# Substitutions in a minibinder against a PTS IIB subunit

Target, the lactose/cellobiose-specific IIB subunit of the Anaerofustis phosphotransferase system (PTS): MITVLVVCGSGVATSTLASEKLKSLCKDENIEIDTYQCKTSDAKARKKMIDPDIIVTTTNMNEEFDIPVINGKALISEVGIKEFKLEFFEAMVKLLGSKSSSVQNG

Starting design, a 94-residue minibinder: SEREIERRVRRLFREQGMPREYAERFVEFLRRNEDDQEDVELLVEIIEAYFEGDEEERRLKRELAEIILEDFVEEHGEEGEELRRIVRRVLRNR

Co-folded model of the target and the binder:
Amino acid sequence: MITVLVVCGSGVATSTLASEKLKSLCKDENIEIDTYQCKTSDAKARKKMIDPDIIVTTTNMNEEFDIPVINGKALISEVGIKEFKLEFFEAMVKLLGSKSSSVQNG
Amino acid sequence: SEREIERRVRRLFREQGMPREYAERFVEFLRRNEDDQEDVELLVEIIEAYFEGDEEERRLKRELAEIILEDFVEEHGEEGEELRRIVRRVLRNR
Repeated sequence: MITVLVVCGSGVATSTLASEKLKSLCKDENIEIDTYQCKTSDAKARKKMIDPDIIVTTTNMNEEFDIPVINGKALISEVGIKEFKLEFFEAMVKLLGSKSSSVQNG
Repeated sequence: SEREIERRVRRLFREQGMPREYAERFVEFLRRNEDDQEDVELLVEIIEAYFEGDEEERRLKRELAEIILEDFVEEHGEEGEELRRIVRRVLRNR
């Protein structure tokens, strides 16, 4: 199970929208994910608490993280969603390969 | 940037025949609430896409804009309500 921290700058409705859209995109690919949401100001602390596999953010984060950080503005705007899907699912394939109990190739 | 977002708002409102006053009030919201700059940019992006889309995309984009605006209203009270009125007007929300 891949855990995603969804970071938004605004309130609950916006971050819920982004999380729901992300889950829907993953469901279309037969992938189940866990999502947790937080504001930009809480991202560093929440990353430490949740230990997610990947961060998807709708804001500009100036901090460096030791896991993938992907621009997810398209989850809210639905502008540039194809580009988001390419970047996000490329990262997901790598994460799923490393976490799967059936990792026979590596 | 904030300046680029301001240019996009003014262009958008001009292209839609909106009074300049509405664009300036939108810009005033952005300037007074710098911490919300990135969410305002998302809102502007949604509005821009609204005018490029077909009927189904317009309905979706209006719904998405309302979700962001609801958060602005909750966070900013009357200021957020003013922004919501402005956006509804440009989207021709009755």

The target site comprised the Gly9–Gly11 loop, the helix beginning at Val12, the Thr58–Asn60 loop and a patch from Lys73 to Val79. The binder faced it with helices 3 and 4. All structures and binding effects described here were computed and would need confirmation by experiment.

## Step 1: Ile67Ala

Introducing Ile67Ala lowered the binder's predicted affinity. Ile67, on helix 4, had rested against target Ala13 and Leu17, and the variant could not be placed reliably. Shortening the side chain may have removed hydrophobic contact that the starting design needed.

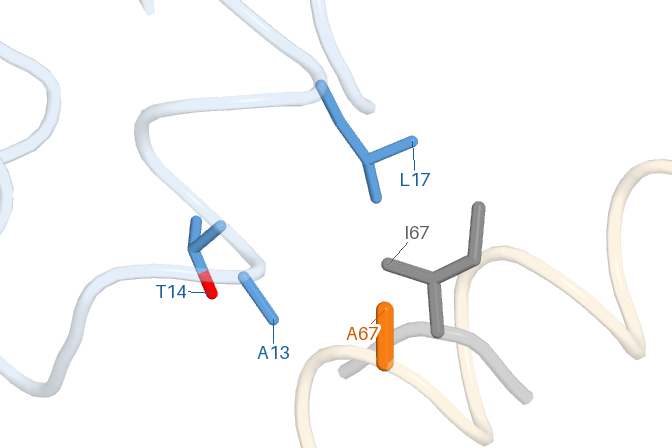
Ile67Ala beside target Ala13, Thr14 and Leu17, with the old side chain gray, the new one orange and target residues blue. Each close-up shows one of several predicted models, with close polar atoms joined by dashes; the text follows the consensus of the predictions, so the two can differ.

## Step 2: Leu64Gly

The Leu64Gly variant was predicted to bind far better than the starting design and was carried forward. Leu64, on helix 4, had contacted target Leu17 and Glu78, whereas glycine only grazed Leu17 and Ile76. Removing the side chain probably let the helix settle differently: binder Ile67 reached target Thr14, and binder Glu75 hydrogen-bonded to target Ser10. Binder Asp39 and Asp71 gave up some contacts with the target's Gly9–Gly11 loop.

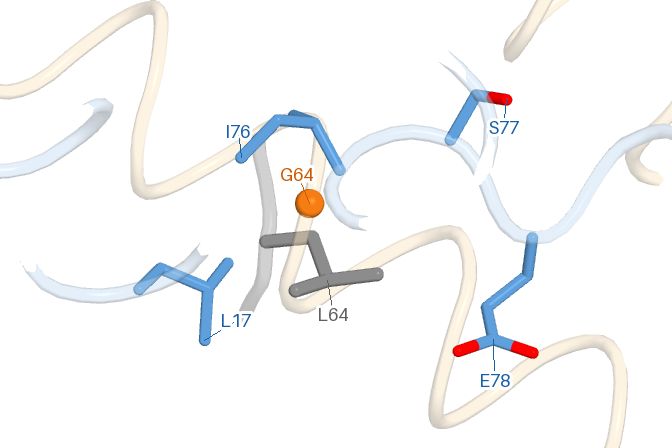
Leu64Gly with target Leu17, Ile76, Ser77 and Glu78.

## Step 3: Glu38Asp

Against the best design so far, Glu38Asp roughly tied on predicted binding and was not kept. Both helix 3 carboxylates lay against target Thr59 and Asn60 and hydrogen-bonded to the latter's backbone and side chain, so the extra methylene appeared dispensable.

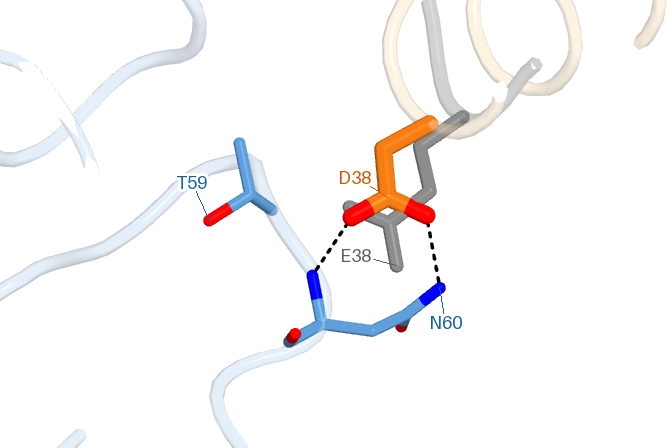
Glu38Asp with target Thr59 and Asn60.

## Step 4: Ile46Ser/Asp71Tyr

With Ile46Ser/Asp71Tyr, binding was expected to be far poorer. Ile46, on helix 3, had contacted target Ser77. Asp71, on helix 4, had hydrogen-bonded to the backbone of target Val12, Ala13 and Thr14 and to the Thr14 side chain. No dependable complex emerged, and either substitution could have been responsible.

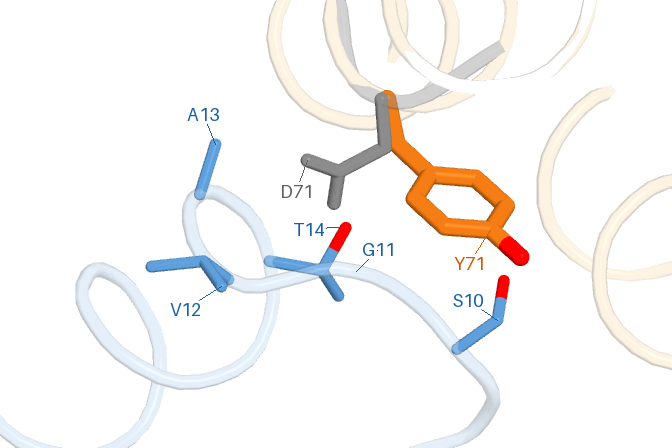
Asp71Tyr, overlaid on the earlier pose, with target Ser10 through Thr14.

## Step 5: Ile46Val

Ile46Val pushed predicted binding sharply downward. Binder Ile46 had sat against target Ser77, and with valine the binding mode became uncertain. Valine is also β-branched and only one carbon smaller, which suggested that the full reach of isoleucine mattered.

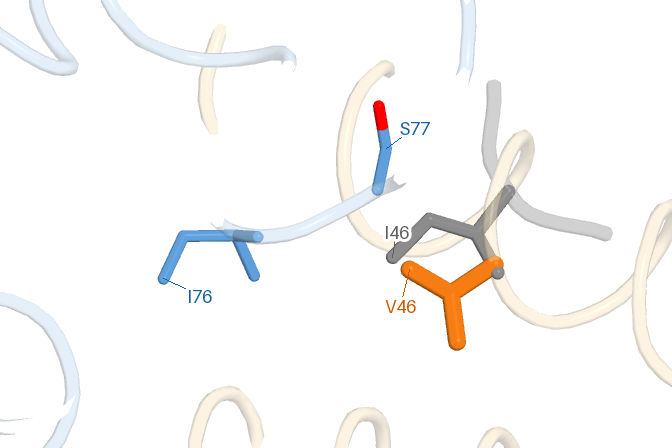
Ile46Val with target Ile76 and Ser77.

## Step 6: Lys61Met/Asp71Leu

The modelled grip of Lys61Met/Asp71Leu was far looser than that of the best design so far, and its placement was unresolved. Lys61, on helix 4, had only brushed target Ser77, Glu78 and Val79. Leucine could not reproduce the side-chain hydrogen bonds of binder Asp71, making it the likelier cause, although the pair did not establish this.

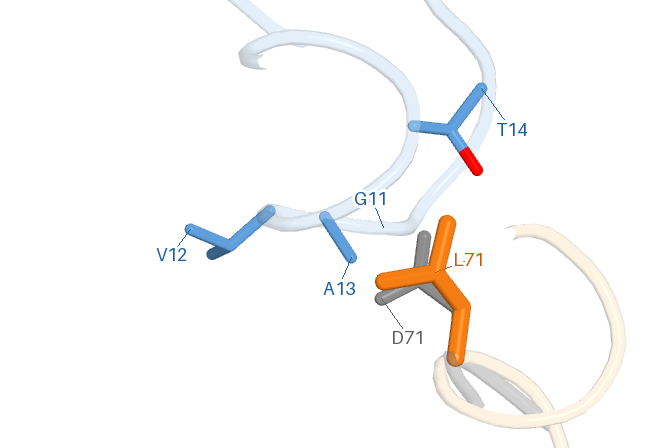
Asp71Leu, overlaid on the earlier pose, with target Gly11 through Thr14.

## Step 7: Lys61Arg

Introducing Lys61Arg raised predicted affinity, and it was retained alongside Leu64Gly. Where lysine had made glancing contact, arginine lay against target Glu78 and hydrogen-bonded to its backbone. Since both residues are positively charged, the gain probably came from the reach and additional hydrogen-bond donors of the guanidinium group.

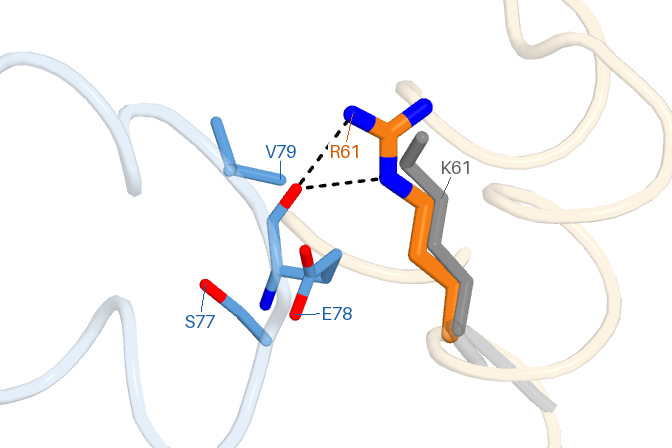
Lys61Arg with target Ser77, Glu78 and Val79.

## Step 8: Asp71Glu/Glu75Val

The Asp71Glu/Glu75Val variant performed far worse in the predictions than the best design so far. Binder Glu71 bonded to the backbone of target Gly11 and Ala13 but lacked aspartate's bonds to Val12 and Thr14. One turn along helix 4, Val75 lost the bond to target Ser10. The longer carboxylate may have fitted poorly, although this step could not separate the two effects.

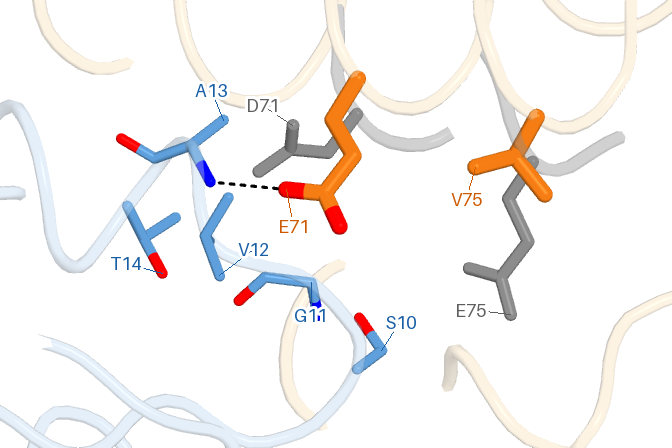
Asp71Glu/Glu75Val with target Ser10 through Thr14.

## Step 9: Asp71His/Glu75Gln

Against the best design so far, Asp71His/Glu75Gln lost heavily on predicted binding. Binder His71 touched target Gly11 without any of aspartate's hydrogen bonds, and binder Gln75 made no lasting contact. Helix 3 contacts also shifted, with binder Glu38 exchanging a bond to the target Asn60 backbone for one to Thr59. The new interactions apparently did not compensate for those lost.

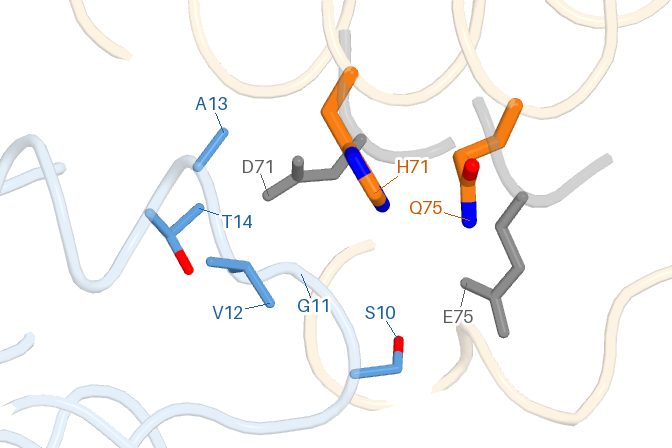
Asp71His/Glu75Gln with target Ser10 through Thr14.

## Step 10: Leu42Asn

With Leu42Asn, binding was expected to be much poorer. Leu42, on helix 3, had nestled against target Lys73 and Ile76, whereas asparagine scarcely reached Lys73. A polar amide was probably a poor match for the aliphatic parts of these side chains. Binder Arg61 and Glu75 also lost their contacts with target Glu78 and Ser10, respectively.

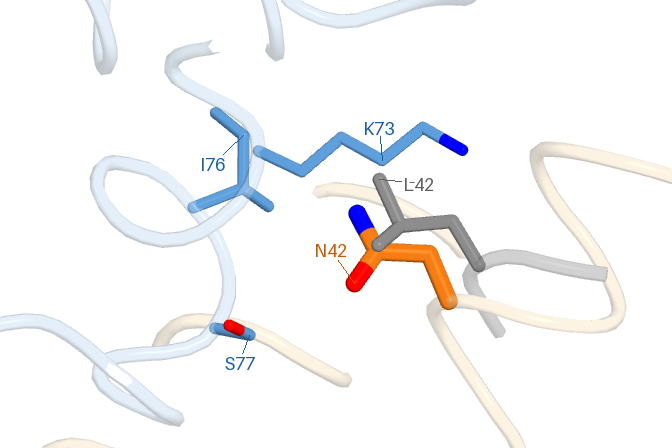
Leu42Asn with target Lys73, Ile76 and Ser77.

## Step 11: Gly64Leu

Gly64Leu drove computed binding steeply downward. Binder Gly64 had made minimal contact with target Leu17 and Ile76, and restoring leucine left no well-defined complex. Together with step 2, this suggested that bulk here obstructed the seating of helix 4.

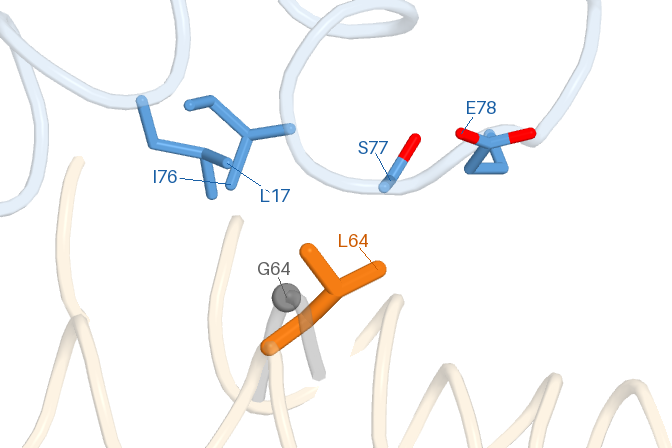
Gly64Leu with target Leu17, Ile76, Ser77 and Glu78.

## Step 12: Arg61Tyr/Gly64Ala

The predicted grip of Arg61Tyr/Gly64Ala was much looser than that of the best design so far. Tyrosine leaned on target Ser77 and Val79 but lacked arginine's bond to the Glu78 backbone, while alanine met target Ser77. The missing bond, crowding by the added methyl group, or both could have accounted for the decline.

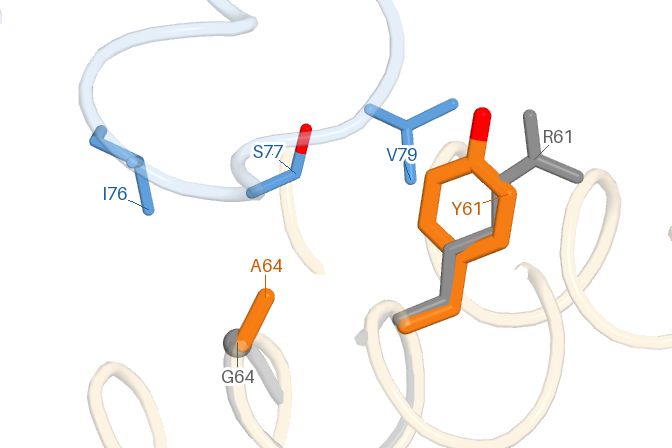
Arg61Tyr/Gly64Ala with target Ile76, Ser77 and Val79, the earlier binder overlaid on the new pose.

## Step 13: Glu63Lys

Introducing Glu63Lys left predicted affinity about the same, and glutamate was kept. Either residue at this helix 4 position only skimmed target Leu17, which may explain why charge reversal was tolerated.

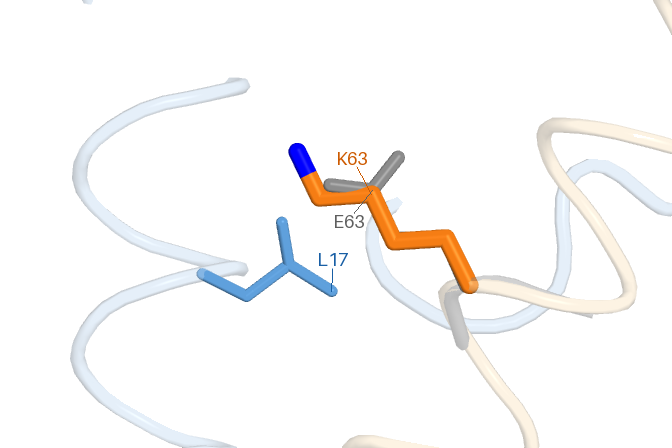
Glu63Lys with target Leu17.

## Step 14: Asp71Ile

The Asp71Ile variant was predicted to bind far worse than the best design so far and had no reliable orientation on the target. This substitution isolated binder position 71. Backbone NH groups at the start of a helix, as at target Val12–Thr14, are natural partners for a carboxylate, and isoleucine presumably failed because it offered them no acceptor.

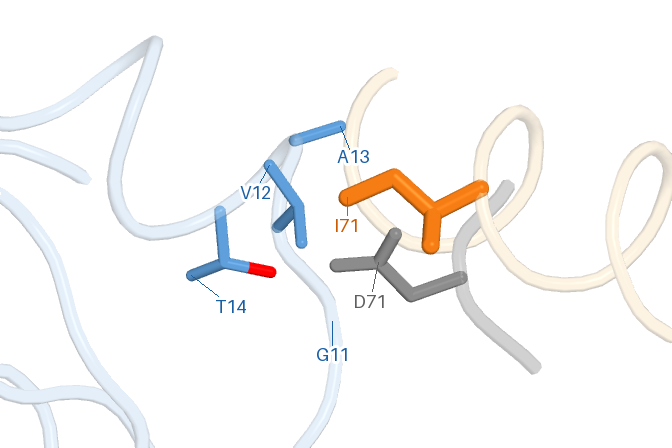
Asp71Ile with target Gly11 through Thr14.

## Step 15: Glu38Asp/Ile67Ala

Against the best design so far, Glu38Asp/Ile67Ala won on predicted binding, and both substitutions were carried forward. Binder Asp38 kept the hydrogen bonds to target Asn60 but left Thr59. Binder Ala67 retained contact with target Ala13 and Thr14, while target Leu17 now met binder Glu63 instead.

Separately, Glu38Asp had been neutral and Ile67Ala unfavorable. Alanine may have suited a helix now carrying Gly64 and Arg61, but the contacts did not clearly explain the gain, and neither substitution could be credited alone.

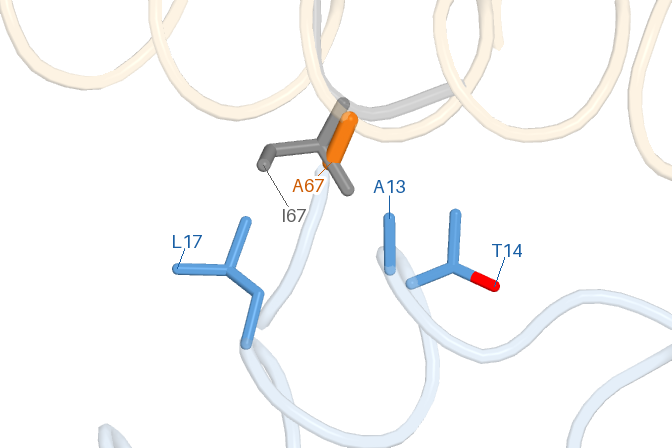
Ile67Ala with target Ala13, Thr14 and Leu17.

## Step 16: Leu60Asn

With Leu60Asn, binding was expected to be comparable, and leucine was kept. Both helix 4 residues lay against target Glu78, so this contact did not seem to require a hydrophobic side chain. A new salt bridge from binder Glu63 to target Lys21, and contact between binder Glu57 and target Glu78, brought no clear net benefit.

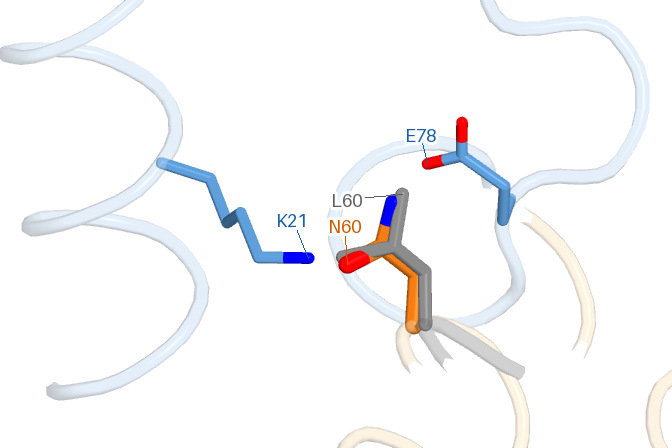
Leu60Asn with target Lys21 and Glu78.

## Step 17: Ile46Val/Ala67Trp

Ile46Val/Ala67Trp pushed predicted binding far downward. Valine still touched target Ser77, and tryptophan contacted target Ala13 and Leu17 but not Thr14. Binder Glu45, Arg61 and Glu63 all lost packing contacts. The large indole may have disturbed the fit, but Ile46Val had already been very damaging alone.

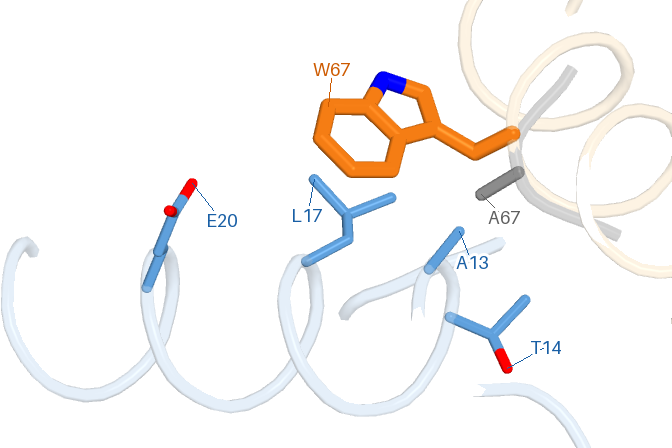
Ala67Trp with target Ala13, Thr14, Leu17 and Glu20.

## Step 18: Glu75Val

The modelled grip of Glu75Val was about as tight as that of the best design so far, and it was not adopted. Valine replaced the hydrogen bond to target Ser10 with marginal contact, so that bond appeared expendable. This pointed to Asp71Glu as the main liability in step 8, although the surrounding sequence differed.

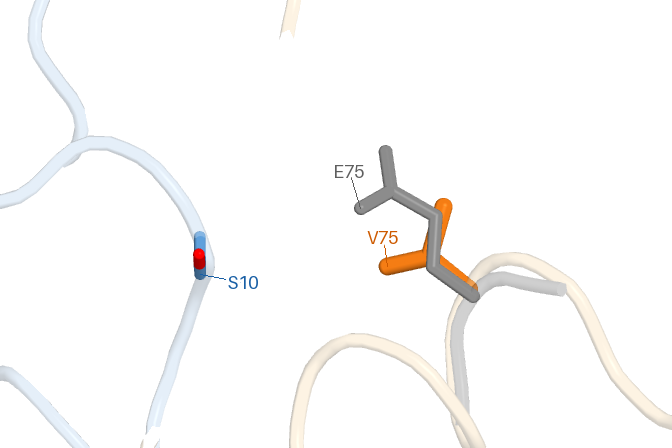
Glu75Val with target Ser10.

## Final design

The best design overall carried Glu38Asp/Lys61Arg/Leu64Gly/Ile67Ala. It was predicted to bind far better than the starting design, with a confidently modelled interface.

Final sequence: SEREIERRVRRLFREQGMPREYAERFVEFLRRNEDDQDDVELLVEIIEAYFEGDEEERRLRREGAEAILEDFVEEHGEEGEELRRIVRRVLRNR

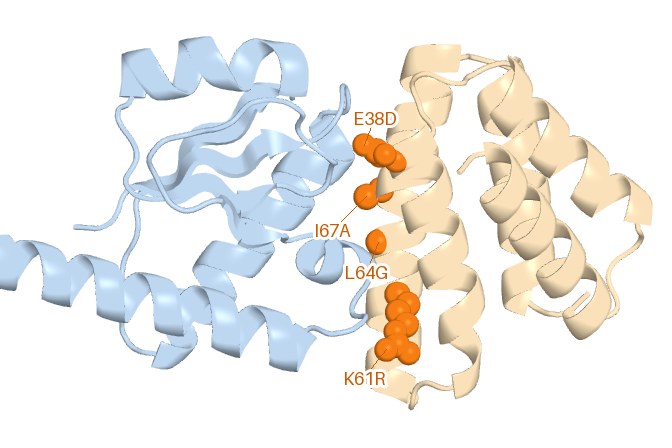
The final complex, with the target pale blue, the binder pale orange and side chains that differ from the start as orange spheres.

## What the target wants from a binder

On binder helix 4, the predictions favored aspartate at position 71, accepting hydrogen bonds from target Val12–Thr14. Every variant that replaced it fared far worse, even one with glutamate. They also favored glycine at 64 and arginine at 61, the latter reaching the target Glu78 backbone. Alanine at 67 was favored only in the design that also carried Asp38, Arg61 and Gly64.

On binder helix 3, they favored leucine at 42 against target Lys73 and Ile76, and isoleucine at 46 against target Ser77, while either acidic residue at 38 could bond to target Asn60. Binder positions 60, 63 and 75 tolerated the single substitutions tried. The predictions argued against bulk at 64, a polar amide at 42, a shorter side chain at 46 and loss of aspartate at 71.